The target is a DUF3775 domain-containing protein from Sphingomonadales, possibly a single domain of it.

Target sequence: MDRRSILASLLAFDRPLPELNDALDGLEWSDEPVETLRRTHIAAVVRRFAAATLTAGEVEAWASLVESREDLGFEPRHEEAIADALFDLGNPDLQGALHEIVDDLLEALEG

Starting nanobody, numbered sequentially along the chain: DVQLQASGGGSVQAGGSLRLSCVASQNISDFVGMGWYRQVPGSQRERVALISKDRTLYAGSVEGRFTISRDNAKNSIYLQMNNLKPEDSAVYYCRALKGRNYWGQGTQVTVSS

Backbone model:
Amino acid sequence: MDRRSILASLLAFDRPLPELNDALDGLEWSDEPVETLRRTHIAAVVRRFAAATLTAGEVEAWASLVESREDLGFEPRHEEAIADALFDLGNPDLQGALHEIVDDLLEALEG
Amino acid sequence: DVQLQASGGGSVQAGGSLRLSCVASQNISDFVGMGWYRQVPGSQRERVALISKDRTLYAGSVEGRFTISRDNAKNSIYLQMNNLKPEDSAVYYCRALKGRNYWGQGTQVTVSS
Repeated sequence: MDRRSILASLLAFDRPLPELNDALDGLEWSDEPVETLRRTHIAAVVRRFAAATLTAGEVEAWASLVESREDLGFEPRHEEAIADALFDLGNPDLQGALHEIVDDLLEALEG
Repeated sequence: DVQLQASGGGSVQAGGSLRLSCVASQNISDFVGMGWYRQVPGSQRERVALISKDRTLYAGSVEGRFTISRDNAKNSIYLQMNNLKPEDSAVYYCRALKGRNYWGQGTQVTVSS
């Protein structure tokens, strides 16, 4: 798969993290943003957590992996909302309490 | 583009302190957020401390021992690291967000028992 397709798959979180990590490890280093992290990507992950199709640990690991990429842009004019959401999702102190903030997260991302 | 220069690493005995600095090439008030991450060989980078305009976040493993701060006049963030433990040994990276993530080169911290 090419870089754009791998990053799109990462953002959609449409594969298990081990597969995404393997694919990302195969890429040559780049700091050119070829895909954009959007509020809709994060909201979809939050909804899957709320639906119990993702665990809090998977969500934390996903948020950390997305933040580590130098080849992702952030949605224009919504960087703060995205950064705040990732801040919460990647917070190990909230892992056991993530379900308590789902509605607040979705309101900040979609409101 | 944004460039970040991290410094202040070194070797210290357990229980000691270090202060890391990260200087940005532009006004840090323009960044959505900044932070410190660390990495040991063979592992993923992990969050250590993040700072945005309204909030700070710390990894549970550094709670009460590390303090992140920001000085807009010097275009810098800092990480005050107290009561260091051998498990804090890592390369520490500065990160800033403006449209995309920017990363510094890293500074080595080594804590001996």

All structures and effects here are computed, by comparing predicted interfaces, and none is measured.

The first design combines D54Y, R55L, R95K and N101H. In the binder, Asp54 sits near the target's like-charged Glu80, Arg55 forms salt bridges with target Asp84 and Asp88, Arg95 pairs with target Glu67, and Asn101 hydrogen-bonds to that glutamate's backbone. The predicted effect is strongly negative. No reliable arrangement emerges, and no single substitution can be blamed.

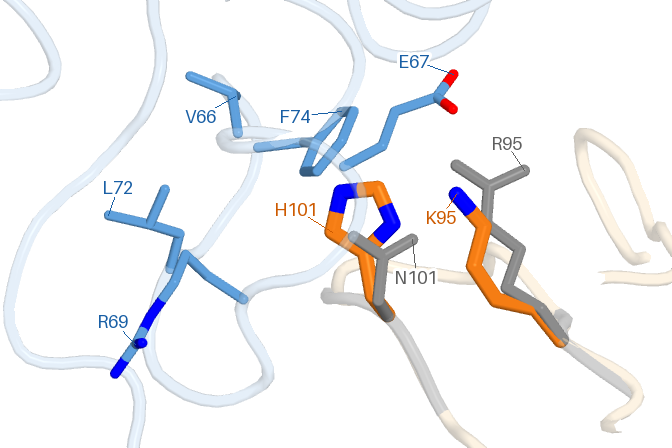
N101H and R95K overlaid on the starting pose near target Glu67 and Phe74, with old side chains gray, new ones orange and target residues blue. In every panel, a dashed line is a polar contact in that particular model; the text counts only contacts that most of the models share.

L50S changes a CDR2 leucine that rests against target Phe87. This design ranks higher and becomes the template, the basis for further substitutions. Serine keeps the Phe87 contact, while binder Arg100 gains a salt bridge with target Asp31. The smaller side chain may let the binder settle more closely.

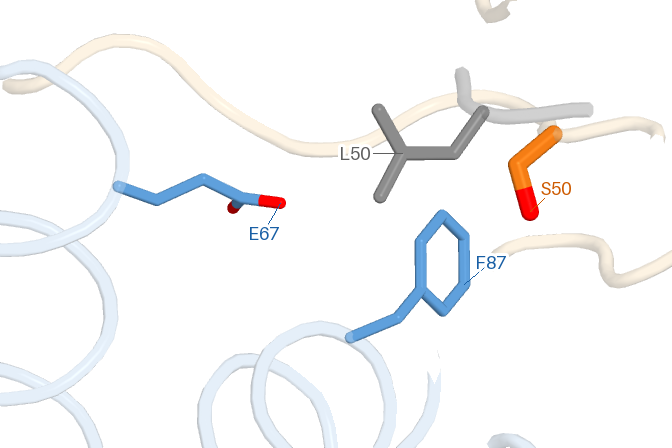
L50S beside target Glu67 and Phe87.

G99T replaces a CDR3 glycine whose backbone hydrogen-bonds to target Phe74 and Glu79. The substitution is predicted to destabilize the complex. The binder shifts and threonine only grazes those residues, suggesting that the loop accommodates it poorly in this template.

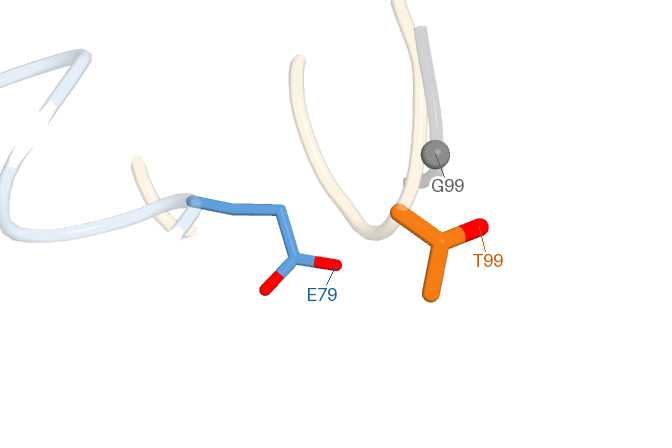
G99T beside target Glu79.

L57Q alters another CDR2 leucine touching target Phe87. It is predicted to be tolerated, with no clear gain, so the template stays. Glutamine keeps the contact, which apparently does not require a purely hydrophobic side chain.

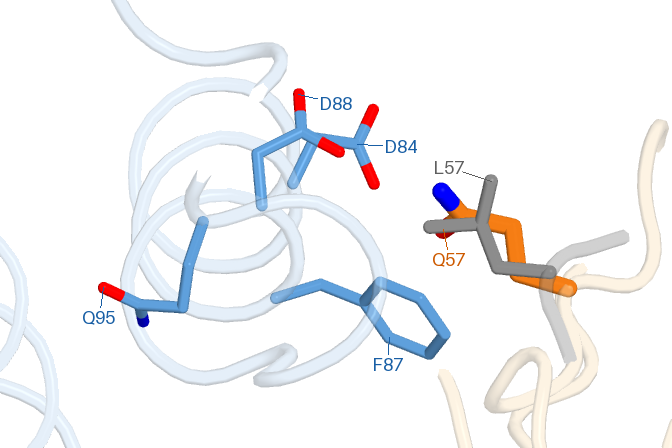
L57Q near target Asp84, Phe87 and Asp88.

Next come D54S, L97I, R100S and N101D. Binder Asp54 lies near target Glu80, Leu97 contacts target Phe74 and Glu79, Arg100 pairs with target Asp31, and Asn101 binds the target's Glu67 backbone. The design ranks far lower and has no dependable docked structure. Removing a positive charge and adding a negative one in CDR3 may suit this acidic surface badly, though neither change is isolated.

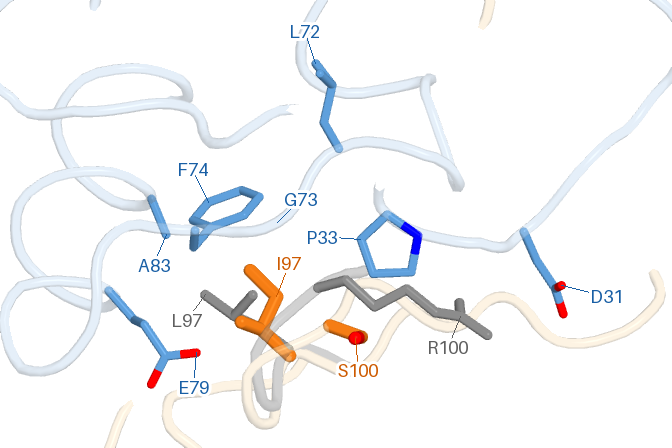
R100S and L97I overlaid on the template's pose near target Asp31, Phe74 and Glu79.

V32L enlarges a CDR1 valine lying against target Glu79 and Glu80. The binder is predicted to bind more weakly. Leucine also reaches target Ala83, but the binder moves and its Arg47 loses a hydrogen bond to the target's Ala63 backbone. The extra bulk probably displaces better contacts.

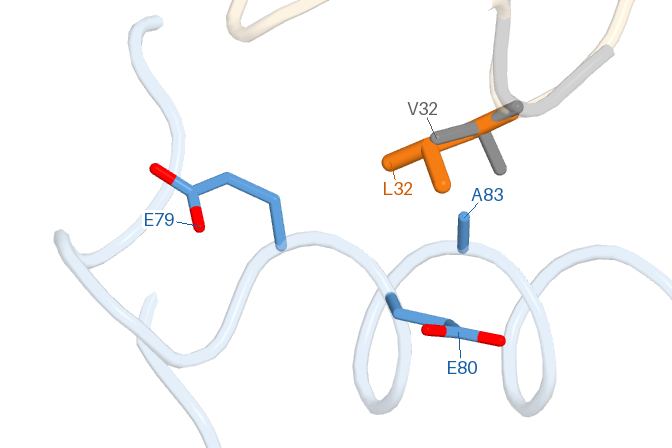
V32L near target Glu79, Glu80 and Ala83, with the old binder overlaid on the new pose.

N101Q lengthens the asparagine that touches target Phe74 and bonds to the target's Glu67 backbone. This is predicted to be very damaging. Glutamine retains both interactions, yet binder Arg47 loses its hold on target Ser64 and Gly90. Fitting a longer amide here may disturb the seating of the framework.

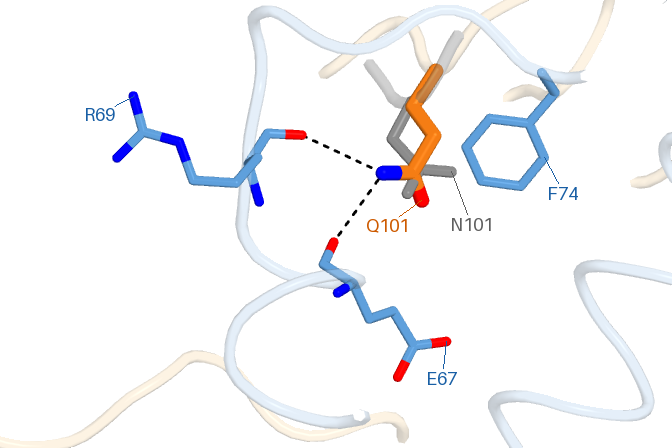
N101Q beside target Glu67, Arg69 and Phe74.

S50I, Y58N, A59L and N101D are made together. Binder Ser50 contacts target Phe87, Tyr58 and Ala59 skim it, and Asn101 bonds to the target's Glu67 backbone. The predicted effect is sharply negative, with no trustworthy placement of the binder. Aspartate cannot donate asparagine's hydrogen bond, which is one possible cause.

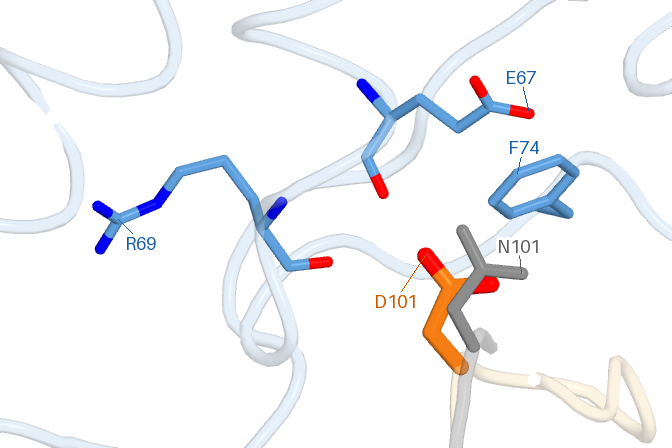
N101D overlaid on the template's pose near target Glu67, Arg69 and Phe74.

R55Y replaces a CDR2 arginine that forms a salt bridge with target Asp84. The design ranks lower. Tyrosine hydrogen-bonds to target Glu80 and Asp84, but binder Ser50 loses contact with target Phe87. Neutral hydrogen bonds may not make up for the lost charge pair in this template.

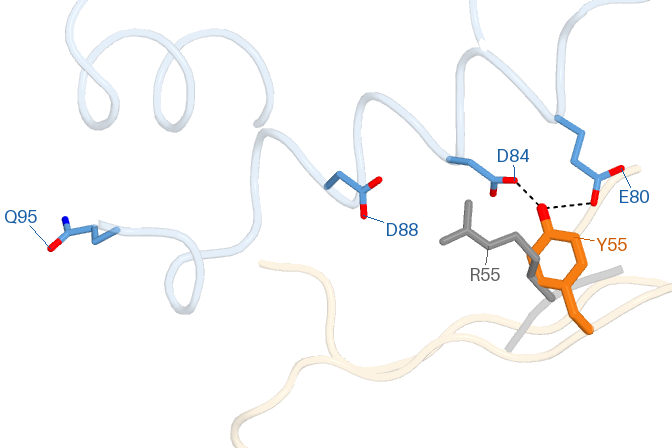
R55Y near target Glu80, Asp84 and Asp88.

Another design joins R55H, L57R, K98R and G99T. Binder Arg55 pairs with target Asp84, Leu57 touches target Phe87, Lys98 brushes target Glu79, and Gly99 makes backbone bonds to target Phe74 and Glu79. The combination is predicted to stabilize the complex and becomes the template.

Arg57 now forms salt bridges with target Asp84 and Asp88 while still contacting Phe87, and His55 hydrogen-bonds to Asp84. Arg98 stays marginal, and binder Arg100 gains a salt bridge with target Glu70. Thr99, unfavorable alone, here keeps the backbone bond to Phe74. Relocating the CDR2 arginine plausibly helps, but the credit belongs to the group.

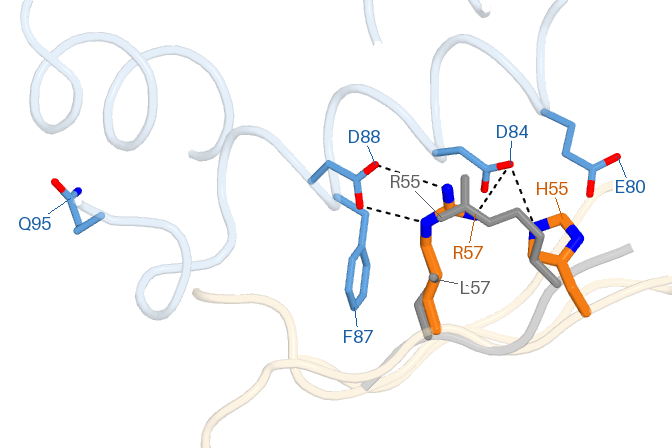
L57R and R55H near target Glu80, Asp84, Phe87 and Asp88.

V32I, R57N, A59Q and Y102Q follow. Binder Val32 meets target Glu79 and Glu80, Arg57 pairs with target Asp84 and Asp88, and Ala59 and Tyr102 lightly touch target Phe87 and Glu70, respectively. Predicted binding is far weaker, and the binder's position becomes uncertain. Losing the Arg57 charge may contribute.

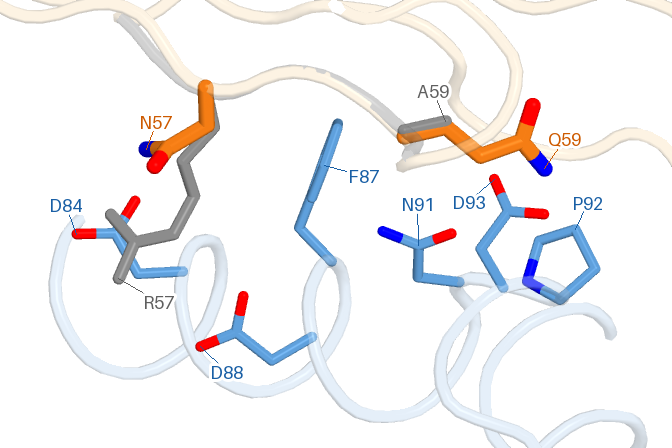
R57N and A59Q overlaid on the template's pose near target Asp84, Phe87, Asp88 and Asn91.

Y102Q alone changes the CDR3 tyrosine that just reaches target Glu70. It ranks far lower. Glutamine makes no consistent target contact, and the binder shifts. So faint an original contact does not explain the loss; tyrosine may instead support the loop's shape.

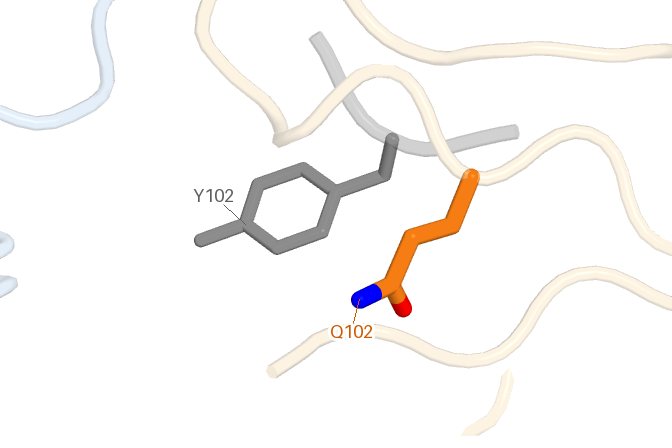
Y102Q with the old binder overlaid on the new pose and no target residue close enough to draw.

R100I replaces the arginine that forms salt bridges with target Asp31 and Glu70 and bonds to the Glu70 backbone. The predicted effect is negative. Isoleucine lies against target Asp31 and Pro33, but hydrophobic contact seems a poor substitute for charge pairing.

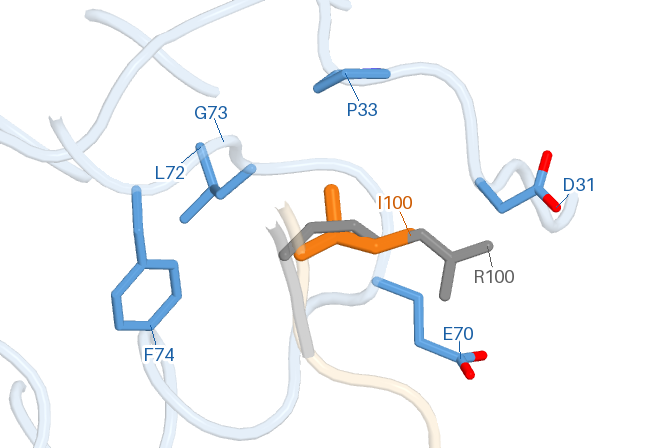
R100I near target Asp31, Pro33 and Glu70.

The next design carries V32I, G33L, R57I and T99S. Binder Val32 touches target Glu79 and Glu80, Gly33 has no regular partner, Arg57 pairs with target Asp84 and Asp88, and Thr99 makes a backbone bond to target Phe74. The set is predicted to destabilize the complex severely. Ile32 and Ser99 preserve their contacts and Leu33 grazes target Ala83, but the binder moves and Ile57 holds only Phe87. Lost salt bridges and added CDR1 bulk could both matter.

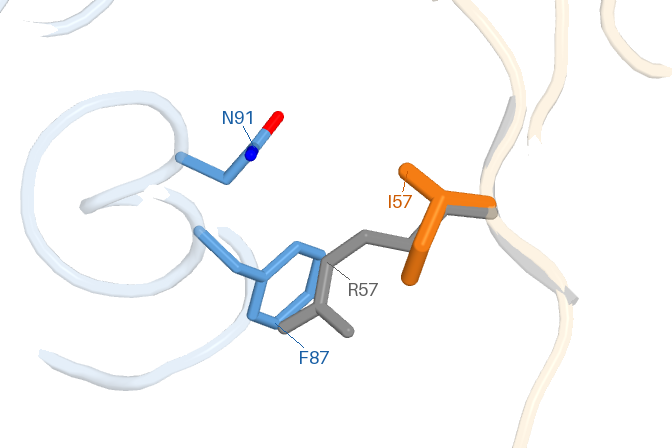
R57I near target Phe87 and Asn91, with the old binder overlaid on the new pose.

R100Y puts an aromatic ring in place of the arginine paired with target Asp31 and Glu70. It is predicted to be highly damaging. Tyrosine contacts target Pro33 and Gly73 instead, and binder Trp103 loses its hydrogen bonds to target Glu67 and Glu70. As with isoleucine, the missing positive charge is a likely cause.

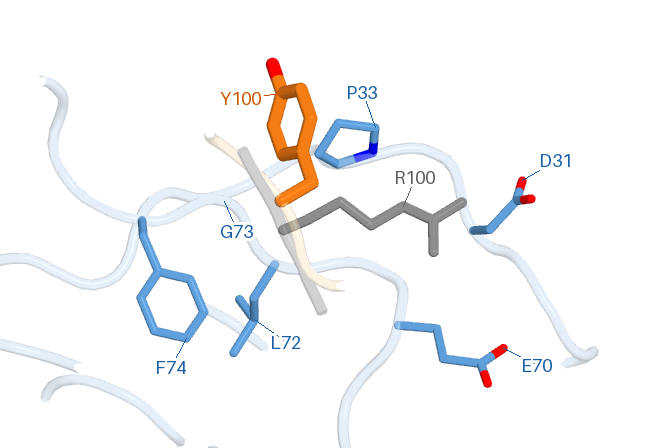
R100Y near target Asp31, Pro33, Glu70 and Gly73.

R95L changes a CDR3 arginine that began with a salt bridge to target Glu67 but now only skims target Ala83. The substitution is predicted to be advantageous and enters the template. Leucine makes only faint contact with Glu67, so contacts do not explain the gain. Removing a bulky charge that no longer has a target partner may help.

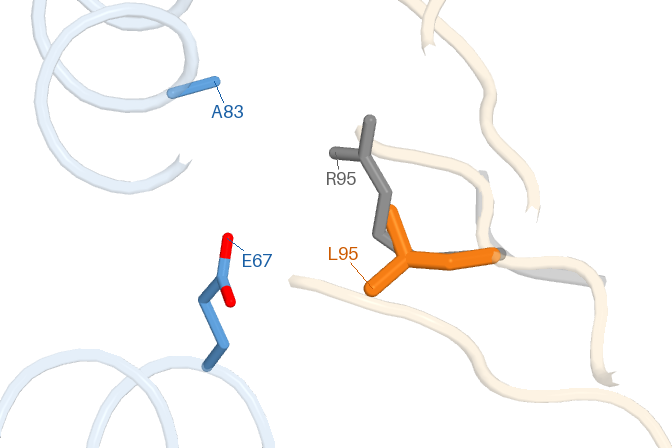
R95L near target Glu67 and Ala83.

R57L restores the original leucine in place of the arginine touching target Asp84, Phe87 and Asp88. This design is predicted to bind much more weakly. The binder shifts, carrying Leu57 to target Asn91 and Pro92. With binder position 55 now a histidine, Arg57 appears to supply the essential charge for these aspartates.

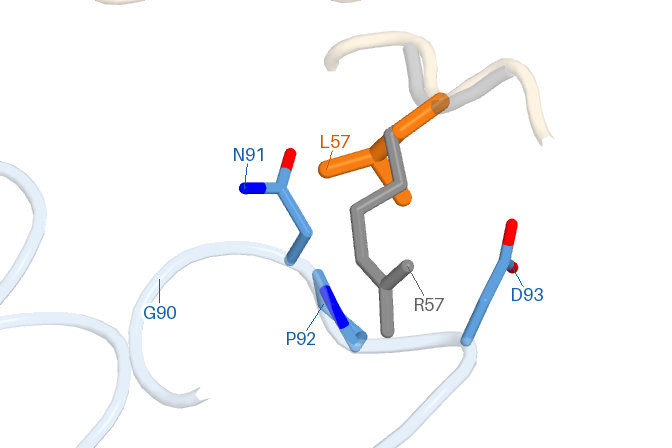
R57L near target Asn91 and Pro92, with the old binder overlaid on the new pose.

T99S trims the threonine whose backbone bonds to target Phe74. The ranking is essentially unchanged, and the template keeps threonine. Serine preserves the bond, suggesting that the methyl group matters little.

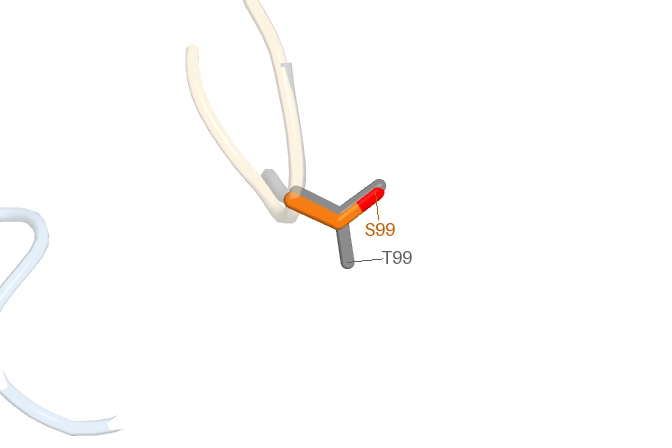
T99S, with no target residue close enough to draw.

A59L, R98P, N101D and Y102I are combined. Binder Ala59, Arg98 and Tyr102 lightly touch target Phe87, Glu79 and Glu70, respectively, while Asn101 bonds to the target's Glu67 backbone. The design ranks far lower and yields no convincing complex. Positions 101 and 102 each proved sensitive alone, and proline may further constrain the loop, but their shares cannot be separated.

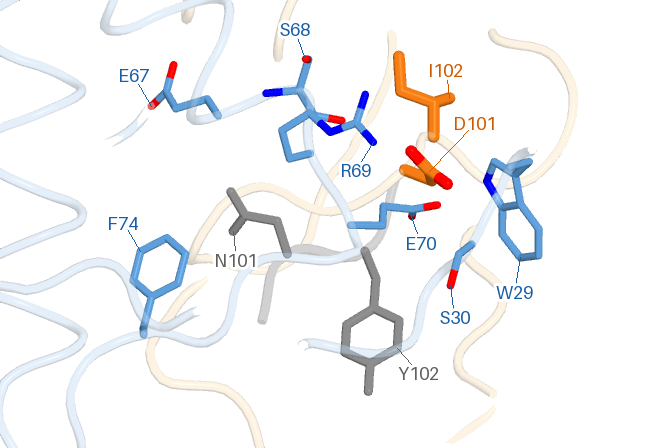
N101D and Y102I overlaid on the template's pose near target Glu67, Glu70 and Phe74.

The best design overall carries L50S, R55H, L57R, R95L, K98R and G99T. It ranks far higher than the start, and its interface is confidently predicted.

Final sequence: DVQLQASGGGSVQAGGSLRLSCVASQNISDFVGMGWYRQVPGSQRERVASISKDHTRYAGSVEGRFTISRDNAKNSIYLQMNNLKPEDSAVYYCLALRTRNYWGQGTQVTVSS

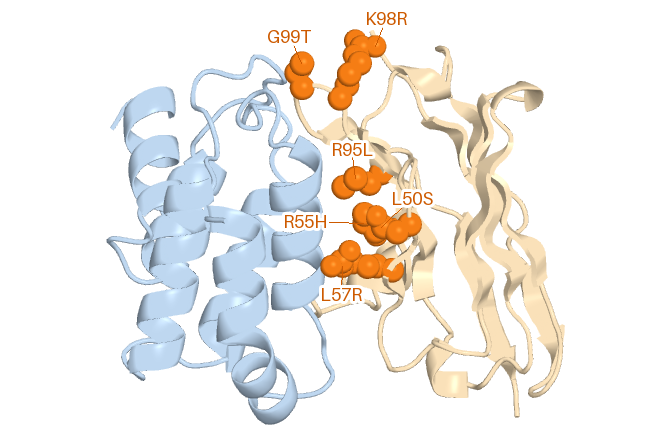
The final complex, with the target pale blue, the binder pale orange and side chains that differ from the start as orange spheres.

The predictions favor a binder that places positive charges precisely against this acidic target: Arg57 at target Asp84 and Asp88, and Arg100 at target Asp31 and Glu70. Framework Arg47, Tyr37 and Trp103 hold the region around target Glu67 in the final model, although none was varied. Charge is not favored everywhere, since leucine outranks a poorly engaged arginine at binder position 95.

Elsewhere on the binder, the predictions favor modest size: valine at 32, serine at 50, and asparagine at 101 to bond with the target's Glu67 backbone. His55 fits alongside Arg57, and either threonine or serine at 99 maintains the backbone bond to target Phe74 in the final setting. They disfavor enlarging positions 32 or 101, exchanging Arg57 or Arg100 for hydrophobic residues, and replacing Tyr102, however little it touches the target.